The target is a Rho-binding antiterminator from Gammaproteobacteria. The binding site is a largely helical surface, with acidic side chains beside hydrophobic ones, bordered by strand residues and a loop near the C terminus. The binder is an 84-residue miniprotein. All structures and effects on binding described here are computed, and none has been measured.

Target sequence: MAIKCEHYDYIEIACMFRFPLKICLKNGETIEGLASGIEKNTSKQECLRLENDSSSDIVVMDNISSIKVMVENPHFDEVEFD

Starting binder sequence: SRFRVRLASGVEFEIPAPEDGLVEAISLARRALLAEFSEADARAAARLILEAMLAAGVYESPRRRHDLSFTLKGREYRLTVTRQ

Here is the predicted structure of the unmutated complex.
């Protein structure tokens, strides 16, 4: 099942402000980092790029179960996708 | 306050100030931009437009009209933003 358009809107906001996120994946794993952009992988899947100190990670957006913003902000705190 | 955004292409939509509903603002922009852009590009354009408005201080400015632009995939898009 593809991620819904409204869930992408939350991810775009996170990238706009470079929010630090804690992301829970559908397999139960978690990953953290600063939201820095959306890009496609070689299989044309949309991915969220997360930045940490000197590294970055790519998360396939369809694998995301939830996101939590790790800083206080007026826009949103936590969103469940499934 | 509400703001009317009009691209040179003729795409036009109205959004609230971010303090009143940023999620609503970005969603309205994205949906309107589907008239000109693919879904992924509409999402990027919506974000870039809101970023341009924030950077220009549109929401805090007493000016009614602002001429802005953004670049997406190497192409420049021009727009006007008018306080309603």

At the start, the binder's first helix rests Leu22, Val23 and Ile26 against the target's Ile13, while Arg30 pairs with target Asp9. From the second helix, Arg43 and Arg47 form salt bridges with target Glu46 and Glu12, and Leu50, Glu51 and Leu54 cover target Met16 and Phe17. Each design is made from, and compared with, the best one so far, called the template. Mutated residues always belong to the binder.

## Design 1: position 21

Binding after Gly21 to Asp is predicted to be stronger. Neither residue holds a steady target contact from this loop, although target Met16 exchanges binder Leu50 for Leu22 as a partner. The contacts offer no clear explanation, but aspartate may stabilize the start of the first helix. This design becomes the template.

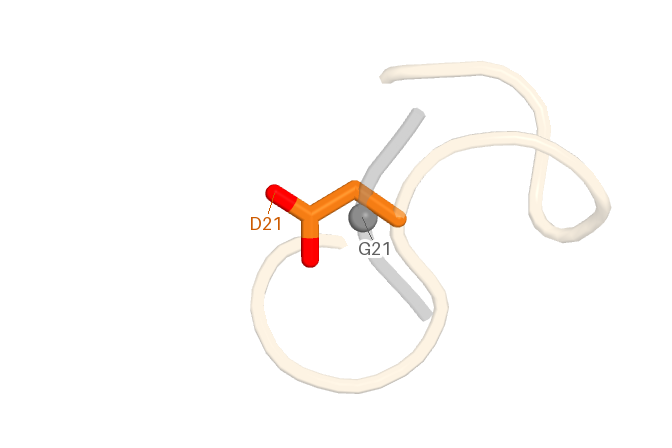
Gly21 to Asp, with no target residue near enough to draw; close-ups show old side chains in gray, new ones in orange and target residues in blue. In every panel, a dashed line is a polar contact in that particular model; the text goes by what most predictions agree on, which may be fewer bonds.

## Design 2: positions 19, 25 and 26

If Glu19 to Pro, Ala25 to Gln and Ile26 to His are engineered into the template, the target is expected to find it an essentially unchanged partner. Ile26 lay against target Asp9 and Ile13. Histidine keeps these contacts, reaches Glu12 and hydrogen-bonds to Asp9, as binder Ser27 now also does. Pro19 grazes target His75, and Gln25 has no steady partner. The added polar contacts bring no net gain, and the template stays.

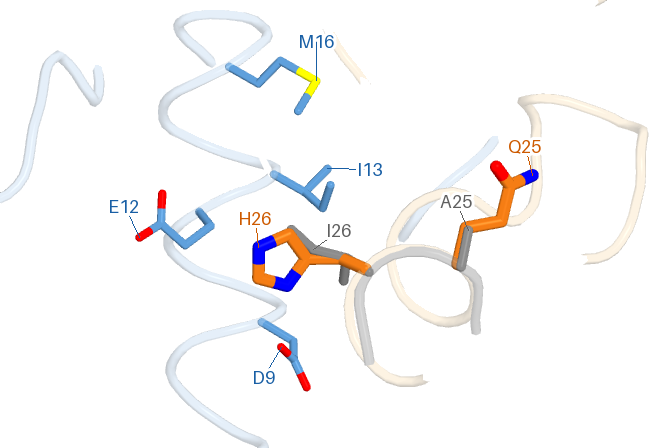
Ile26 to His and Ala25 to Gln, with target Asp9, Glu12, Ile13 and Met16.

## Design 3: positions 26 and 79

When Ile26 to His and Leu79 to Phe are introduced, predicted binding is weakened. His26 and Ser27 again hydrogen-bond to target Asp9, but binder Leu22 leaves Met16 and Val23 leaves Ile13. Position 79, on the fourth strand, has no steady target contact in either form, so any effect of the larger ring is probably exerted through the binder's fold. Neither mutation is kept.

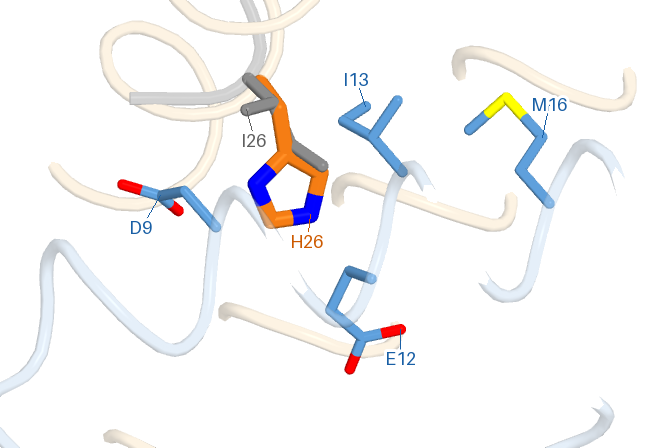
Ile26 to His, with target Asp9, Glu12, Ile13 and Met16.

## Design 4: positions 19 and 26

The variant with Glu19 to Pro and Ile26 to His gains predicted affinity. His26 and Ser27 hydrogen-bond to target Asp9, Pro19 brushes target His75, and the backbone of binder Leu22 gains a hydrogen bond to His75. Histidine plausibly suits this acidic edge because it offers a donor as well as a packing surface. Only Gln25 separates design 2 from this one, which suggests that it offset the benefit there. Both mutations enter the template, though their individual shares are unknown.

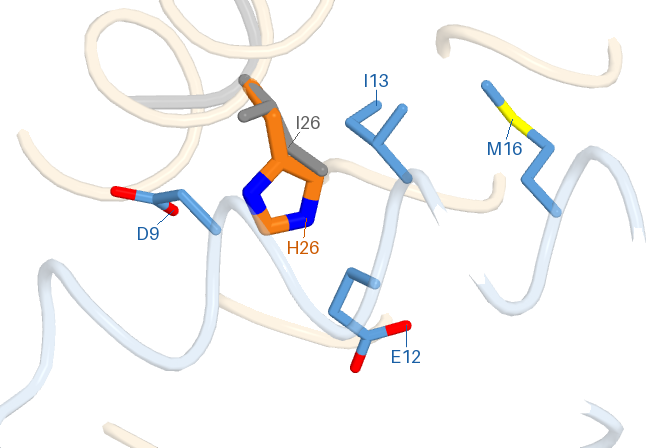
Ile26 to His, with target Asp9, Glu12, Ile13 and Met16.

## Design 5: positions 23 and 30

Binding after Val23 to Ala and Arg30 to Lys is predicted to be much weaker, and the binder can no longer be placed reliably. In the template, Val23 nestles among target Asp9, Tyr10, Ile13 and Phe76, while Arg30 lies against Cys5 and pairs with Asp9. Alanine would fill less space, and lysine keeps the charge without arginine's reach or spread of hydrogen-bond donors. Either could be responsible, and both are discarded.

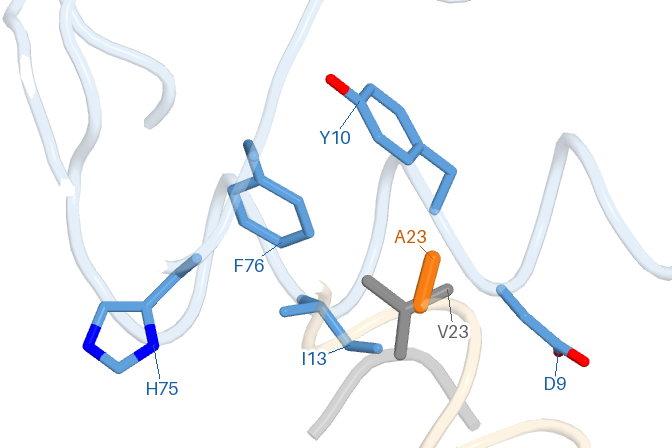
Val23 to Ala, with target Asp9, Tyr10, Ile13, His75 and Phe76.

## Design 6: positions 20, 23 and 51

With Asp20 to Ser, Val23 to His and Glu51 to Phe, the target is expected to find the binder a far looser partner. No dependable complex emerges. Asp20 only skimmed target Pro74 and His75, and Glu51 rested against Met16. A polar ring may fit poorly in the largely hydrophobic niche of Val23, but its effect cannot be separated from the others. The template is retained.

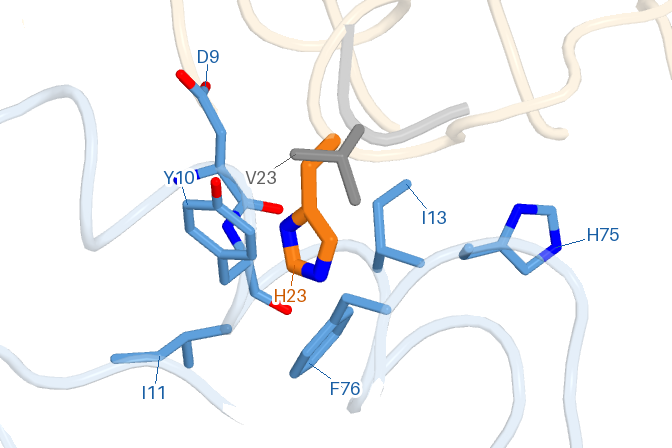
Val23 to His, overlaid on the template's pose, with target Asp9, Tyr10, Ile11, Ile13, His75 and Phe76.

## Design 7: positions 43, 47 and 50

When Arg43 to Gln, Arg47 to Phe and Leu50 to Val are introduced, modelled binding is greatly weakened and the binder's position becomes uncertain. Both arginines formed salt bridges with target Glu12, and Arg43 also with Glu46. Neutral replacements cannot supply these, and valine may fall short of target Met16, which Leu50 touched. None is carried forward.

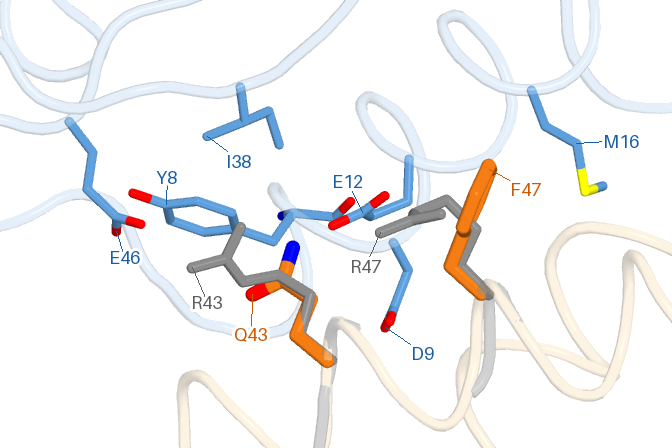
Arg47 to Phe and Arg43 to Gln, overlaid on the template's pose, with target Tyr8, Asp9, Glu12, Met16, Ile38 and Glu46.

## Design 8: position 73

The Lys73 to Arg variant keeps roughly the same predicted affinity. The mutation preserves the charge of a loop residue that has no lasting contact with the target before or after. The template keeps its lysine.

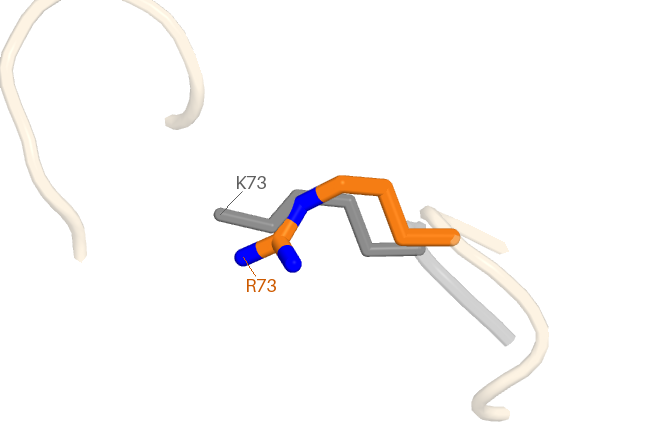
Lys73 to Arg, with no target residue near enough to draw.

## Design 9: positions 19 and 22

Binding after Pro19 to Thr and Leu22 to Tyr is computed to be far weaker, with no trustworthy arrangement of the two proteins. Leu22 sat among target Ile13, Phe17 and His75, where a longer side chain ending in a hydroxyl may not fit. Losing Pro19, which lightly touched His75, could also loosen the preceding loop. Both mutations are dropped.

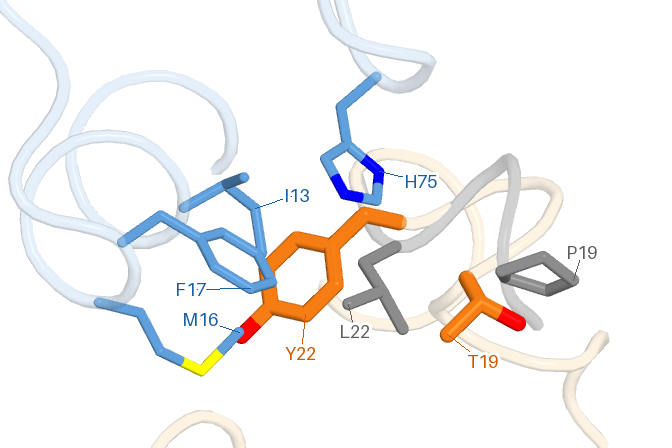
Leu22 to Tyr and Pro19 to Thr, overlaid on the template's pose, with target Ile13, Met16, Phe17 and His75.

## Design 10: positions 27, 43 and 54

If Ser27 to Tyr, Arg43 to Ala and Leu54 to Asn are built in, the target is predicted to find the binder a much looser partner. The complex is too uncertain to read. The mutations replace a small donor to target Asp9, the charged partner of Glu12 and Glu46, and a hydrophobic neighbor of Phe17. Any of these losses could matter, and the template stands.

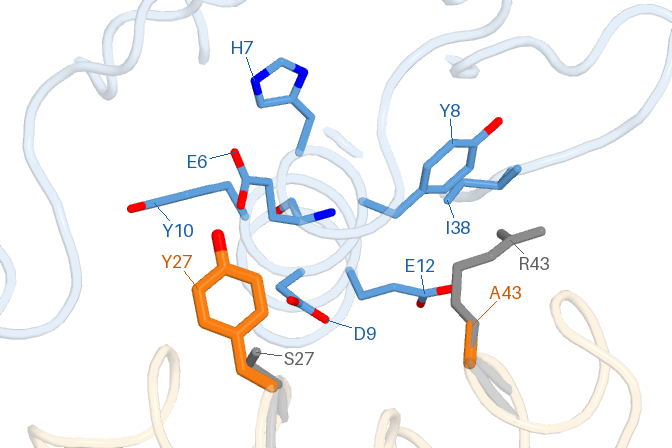
Arg43 to Ala and Ser27 to Tyr, overlaid on the template's pose, with target Glu6, His7, Tyr8, Asp9, Tyr10, Glu12 and Ile38.

## Design 11: positions 21, 27 and 39

When Asp21 to Pro, Ser27 to Arg and Glu39 to Asn are introduced, predicted binding is weakened. Pro21 meets target His75 more fully than aspartate did, but Asn39 loses the contact Glu39 made with target Cys5. Arg27 lies against target Asp9 with neither serine's hydrogen bond nor a salt bridge, suggesting that a positive charge needs suitable geometry to be useful. The mutations are not kept.

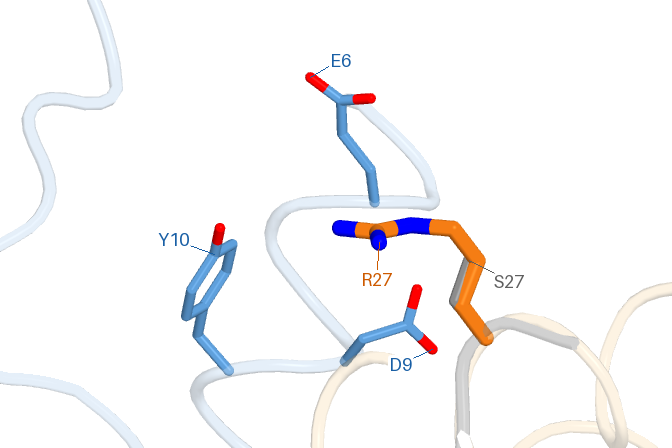
Ser27 to Arg, with target Glu6, Asp9 and Tyr10.

## Design 12: positions 30 and 50

The variant with Arg30 to Phe and Leu50 to Tyr loses much of its predicted affinity and has no well-defined placement. Phenylalanine cannot reproduce the salt bridge to target Asp9, and tyrosine may crowd target Met16 where leucine fitted. The template remains as it was.

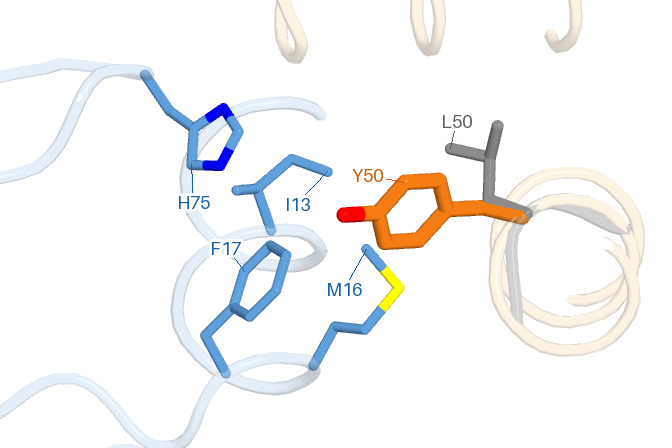
Leu50 to Tyr, overlaid on the template's pose, with target Ile13, Met16, Phe17 and His75.

## Design 13: positions 43 and 47

Binding after Arg43 to Lys and Arg47 to Lys is expected to be far weaker, and no reliable complex is found. Since both charges are preserved, charge alone seems insufficient opposite target Glu12 and Glu46. At one or both positions, arginine's length and flat guanidinium group probably matter, and Arg43 also lay against target Tyr8. Both arginines stay.

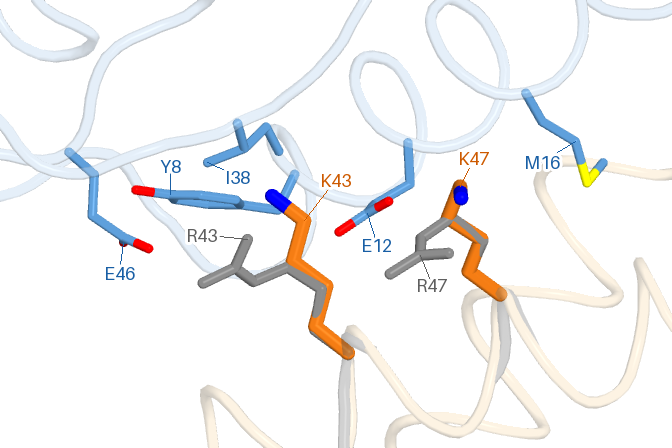
Arg43 to Lys and Arg47 to Lys, overlaid on the template's pose, with target Tyr8, Glu12, Met16, Ile38 and Glu46.

## Design 14: position 54

With Leu54 to Gln, the target is predicted to find the binder a looser partner. Glutamine still touches target Phe17 and also reaches Met16, so the contact itself survives. The likely cost is a polar amide set against hydrophobic side chains that offer it little hydrogen bonding. Leucine is retained.

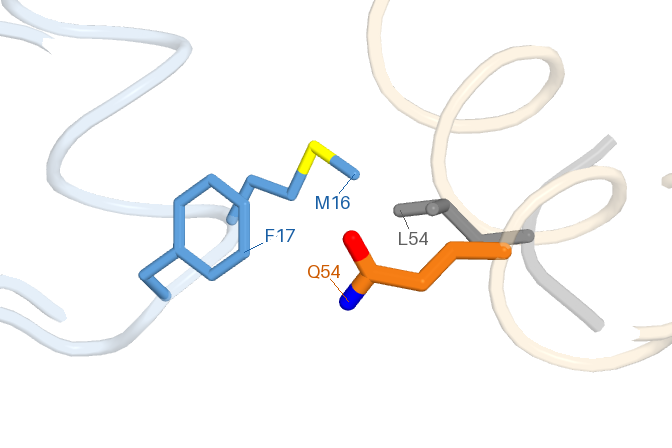
Leu54 to Gln, with target Met16 and Phe17.

## Design 15: positions 18, 48 and 63

When Pro18 to Ser, Leu48 to Ser and Arg63 to Glu are introduced, predicted binding is greatly improved. Positions 18 and 63 lie in loops and position 48 in the second helix, and none steadily contacts the target before or after. Binder Leu22 even loses its backbone hydrogen bond to His75, and Arg43 withdraws from Glu12. The contacts do not account for the gain, which may arise within the binder's own fold. All three mutations enter the template.

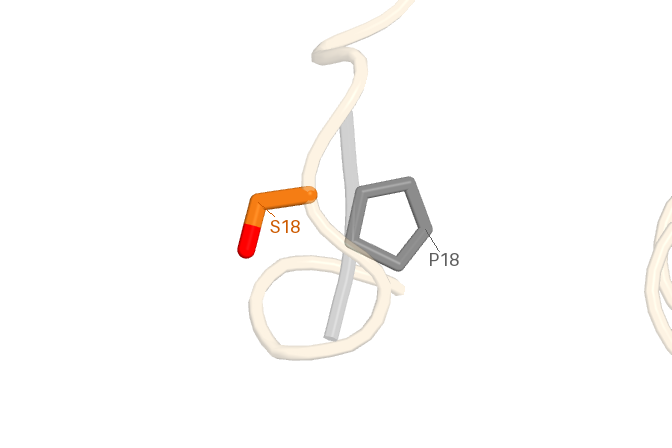
Pro18 to Ser, with no target residue near enough to draw.

## Design 16: positions 30 and 43

The variant with Arg30 to Ser and Arg43 to Tyr suffers a large predicted loss of affinity, leaving its position on the target unresolved. Neither replacement can form the salt bridges that tied the first helix to target Asp9 and the second to Glu46, which is the probable cause. The template is unchanged.

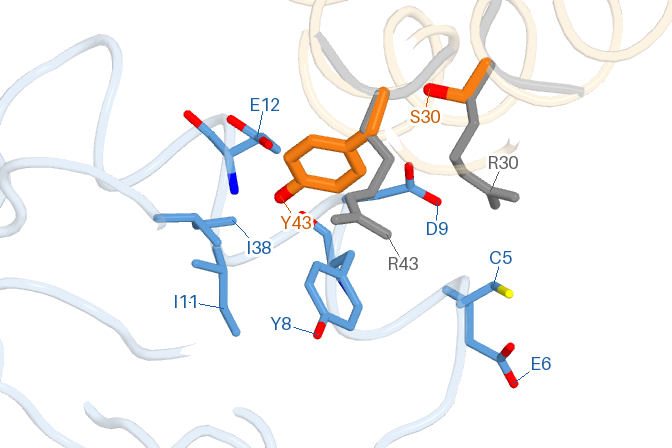
Arg43 to Tyr and Arg30 to Ser, overlaid on the template's pose, with target Cys5, Glu6, Tyr8, Asp9, Ile11, Glu12 and Ile38.

## Design 17: positions 26 and 30

Binding after His26 to Met and Arg30 to Glu is modelled as much weaker, without a credible docked structure. Both original residues engaged target Asp9. Methionine cannot donate histidine's hydrogen bond, and glutamate would be expected to repel the carboxylate that arginine attracted. Neither is adopted.

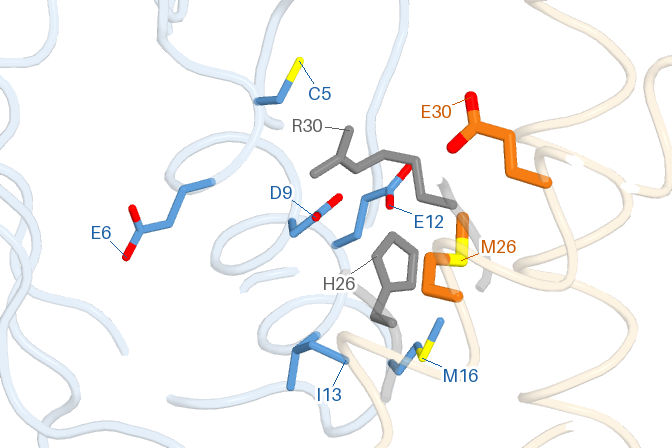
His26 to Met and Arg30 to Glu, with target Cys5, Glu6, Asp9, Glu12, Ile13 and Met16.

## Design 18: positions 22, 30 and 39

If Leu22 to Met, Arg30 to Met and Glu39 to Leu are engineered in, the target is expected to find the binder a far looser partner. Its placement is again uncertain. Met22 preserves hydrophobic character opposite target Ile13 and Phe17, and Met30 and Leu39 could in principle still cover Cys5. The missing salt bridge to Asp9 is therefore a plausible cause, though it is not isolated. The template is kept.

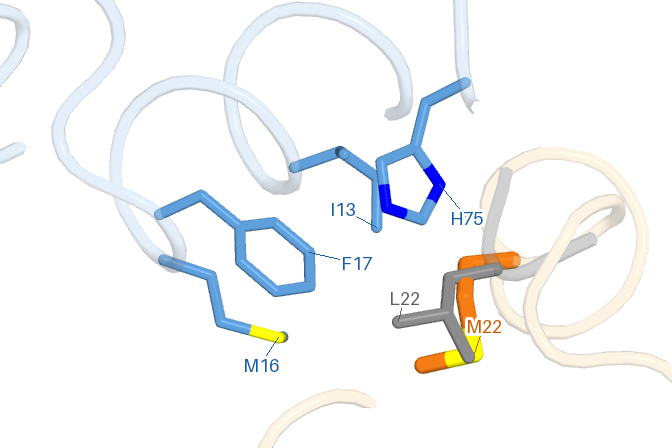
Leu22 to Met, with target Ile13, Met16, Phe17 and His75.

## The resulting binder

Design 15 is the best overall, with a confidently modelled interface and far stronger predicted binding than the starting binder. It carries Pro18 to Ser, Glu19 to Pro, Gly21 to Asp, Ile26 to His, Leu48 to Ser and Arg63 to Glu.

Final binder sequence: SRFRVRLASGVEFEIPASPDDLVEAHSLARRALLAEFSEADARAAARSILEAMLAAGVYESPERRHDLSFTLKGREYRLTVTRQ

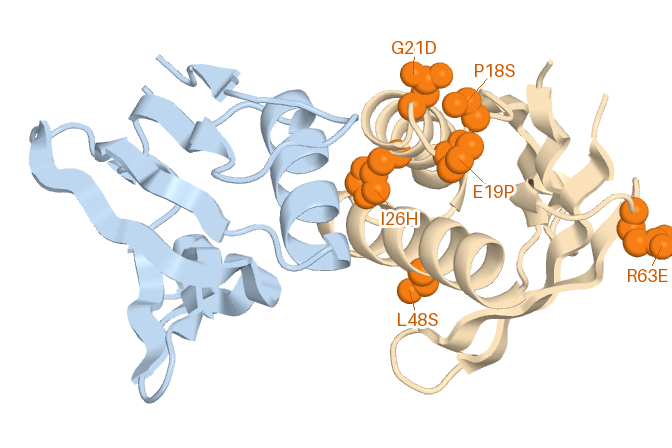
The final complex, with the target in pale blue, the binder in pale orange and side chains that differ from the start as orange spheres.

## What the target asks of a binder

The predictions favor hydrogen-bond donors and arginines facing the target's acidic residues. Binder His26, Ser27 and Arg30 converge on target Asp9, Arg43 pairs with Glu46, and Arg47 with Glu12. Every design that replaces one of these arginines, even with lysine, is predicted to bind far more weakly, although each carries more than one mutation.

Beside this charged region, the predictions favor medium-sized aliphatic side chains: binder Leu22 against target Ile13, Phe17 and His75, Val23 against Tyr10 and Ile13, and Leu54 at the patch formed by Met16 and Phe17. At the margins, binder Asp20 meets target Pro74 and His75, and Glu39 meets Cys5.

The models argue most directly against a polar amide at position 54. Evidence from combined mutations also discourages aromatic rings at positions 22, 23 and 50, shrinking Val23, and large side chains at position 27. Positions outside the interface remain worth varying, since the largest predicted gain comes from residues with no steady contact with the target.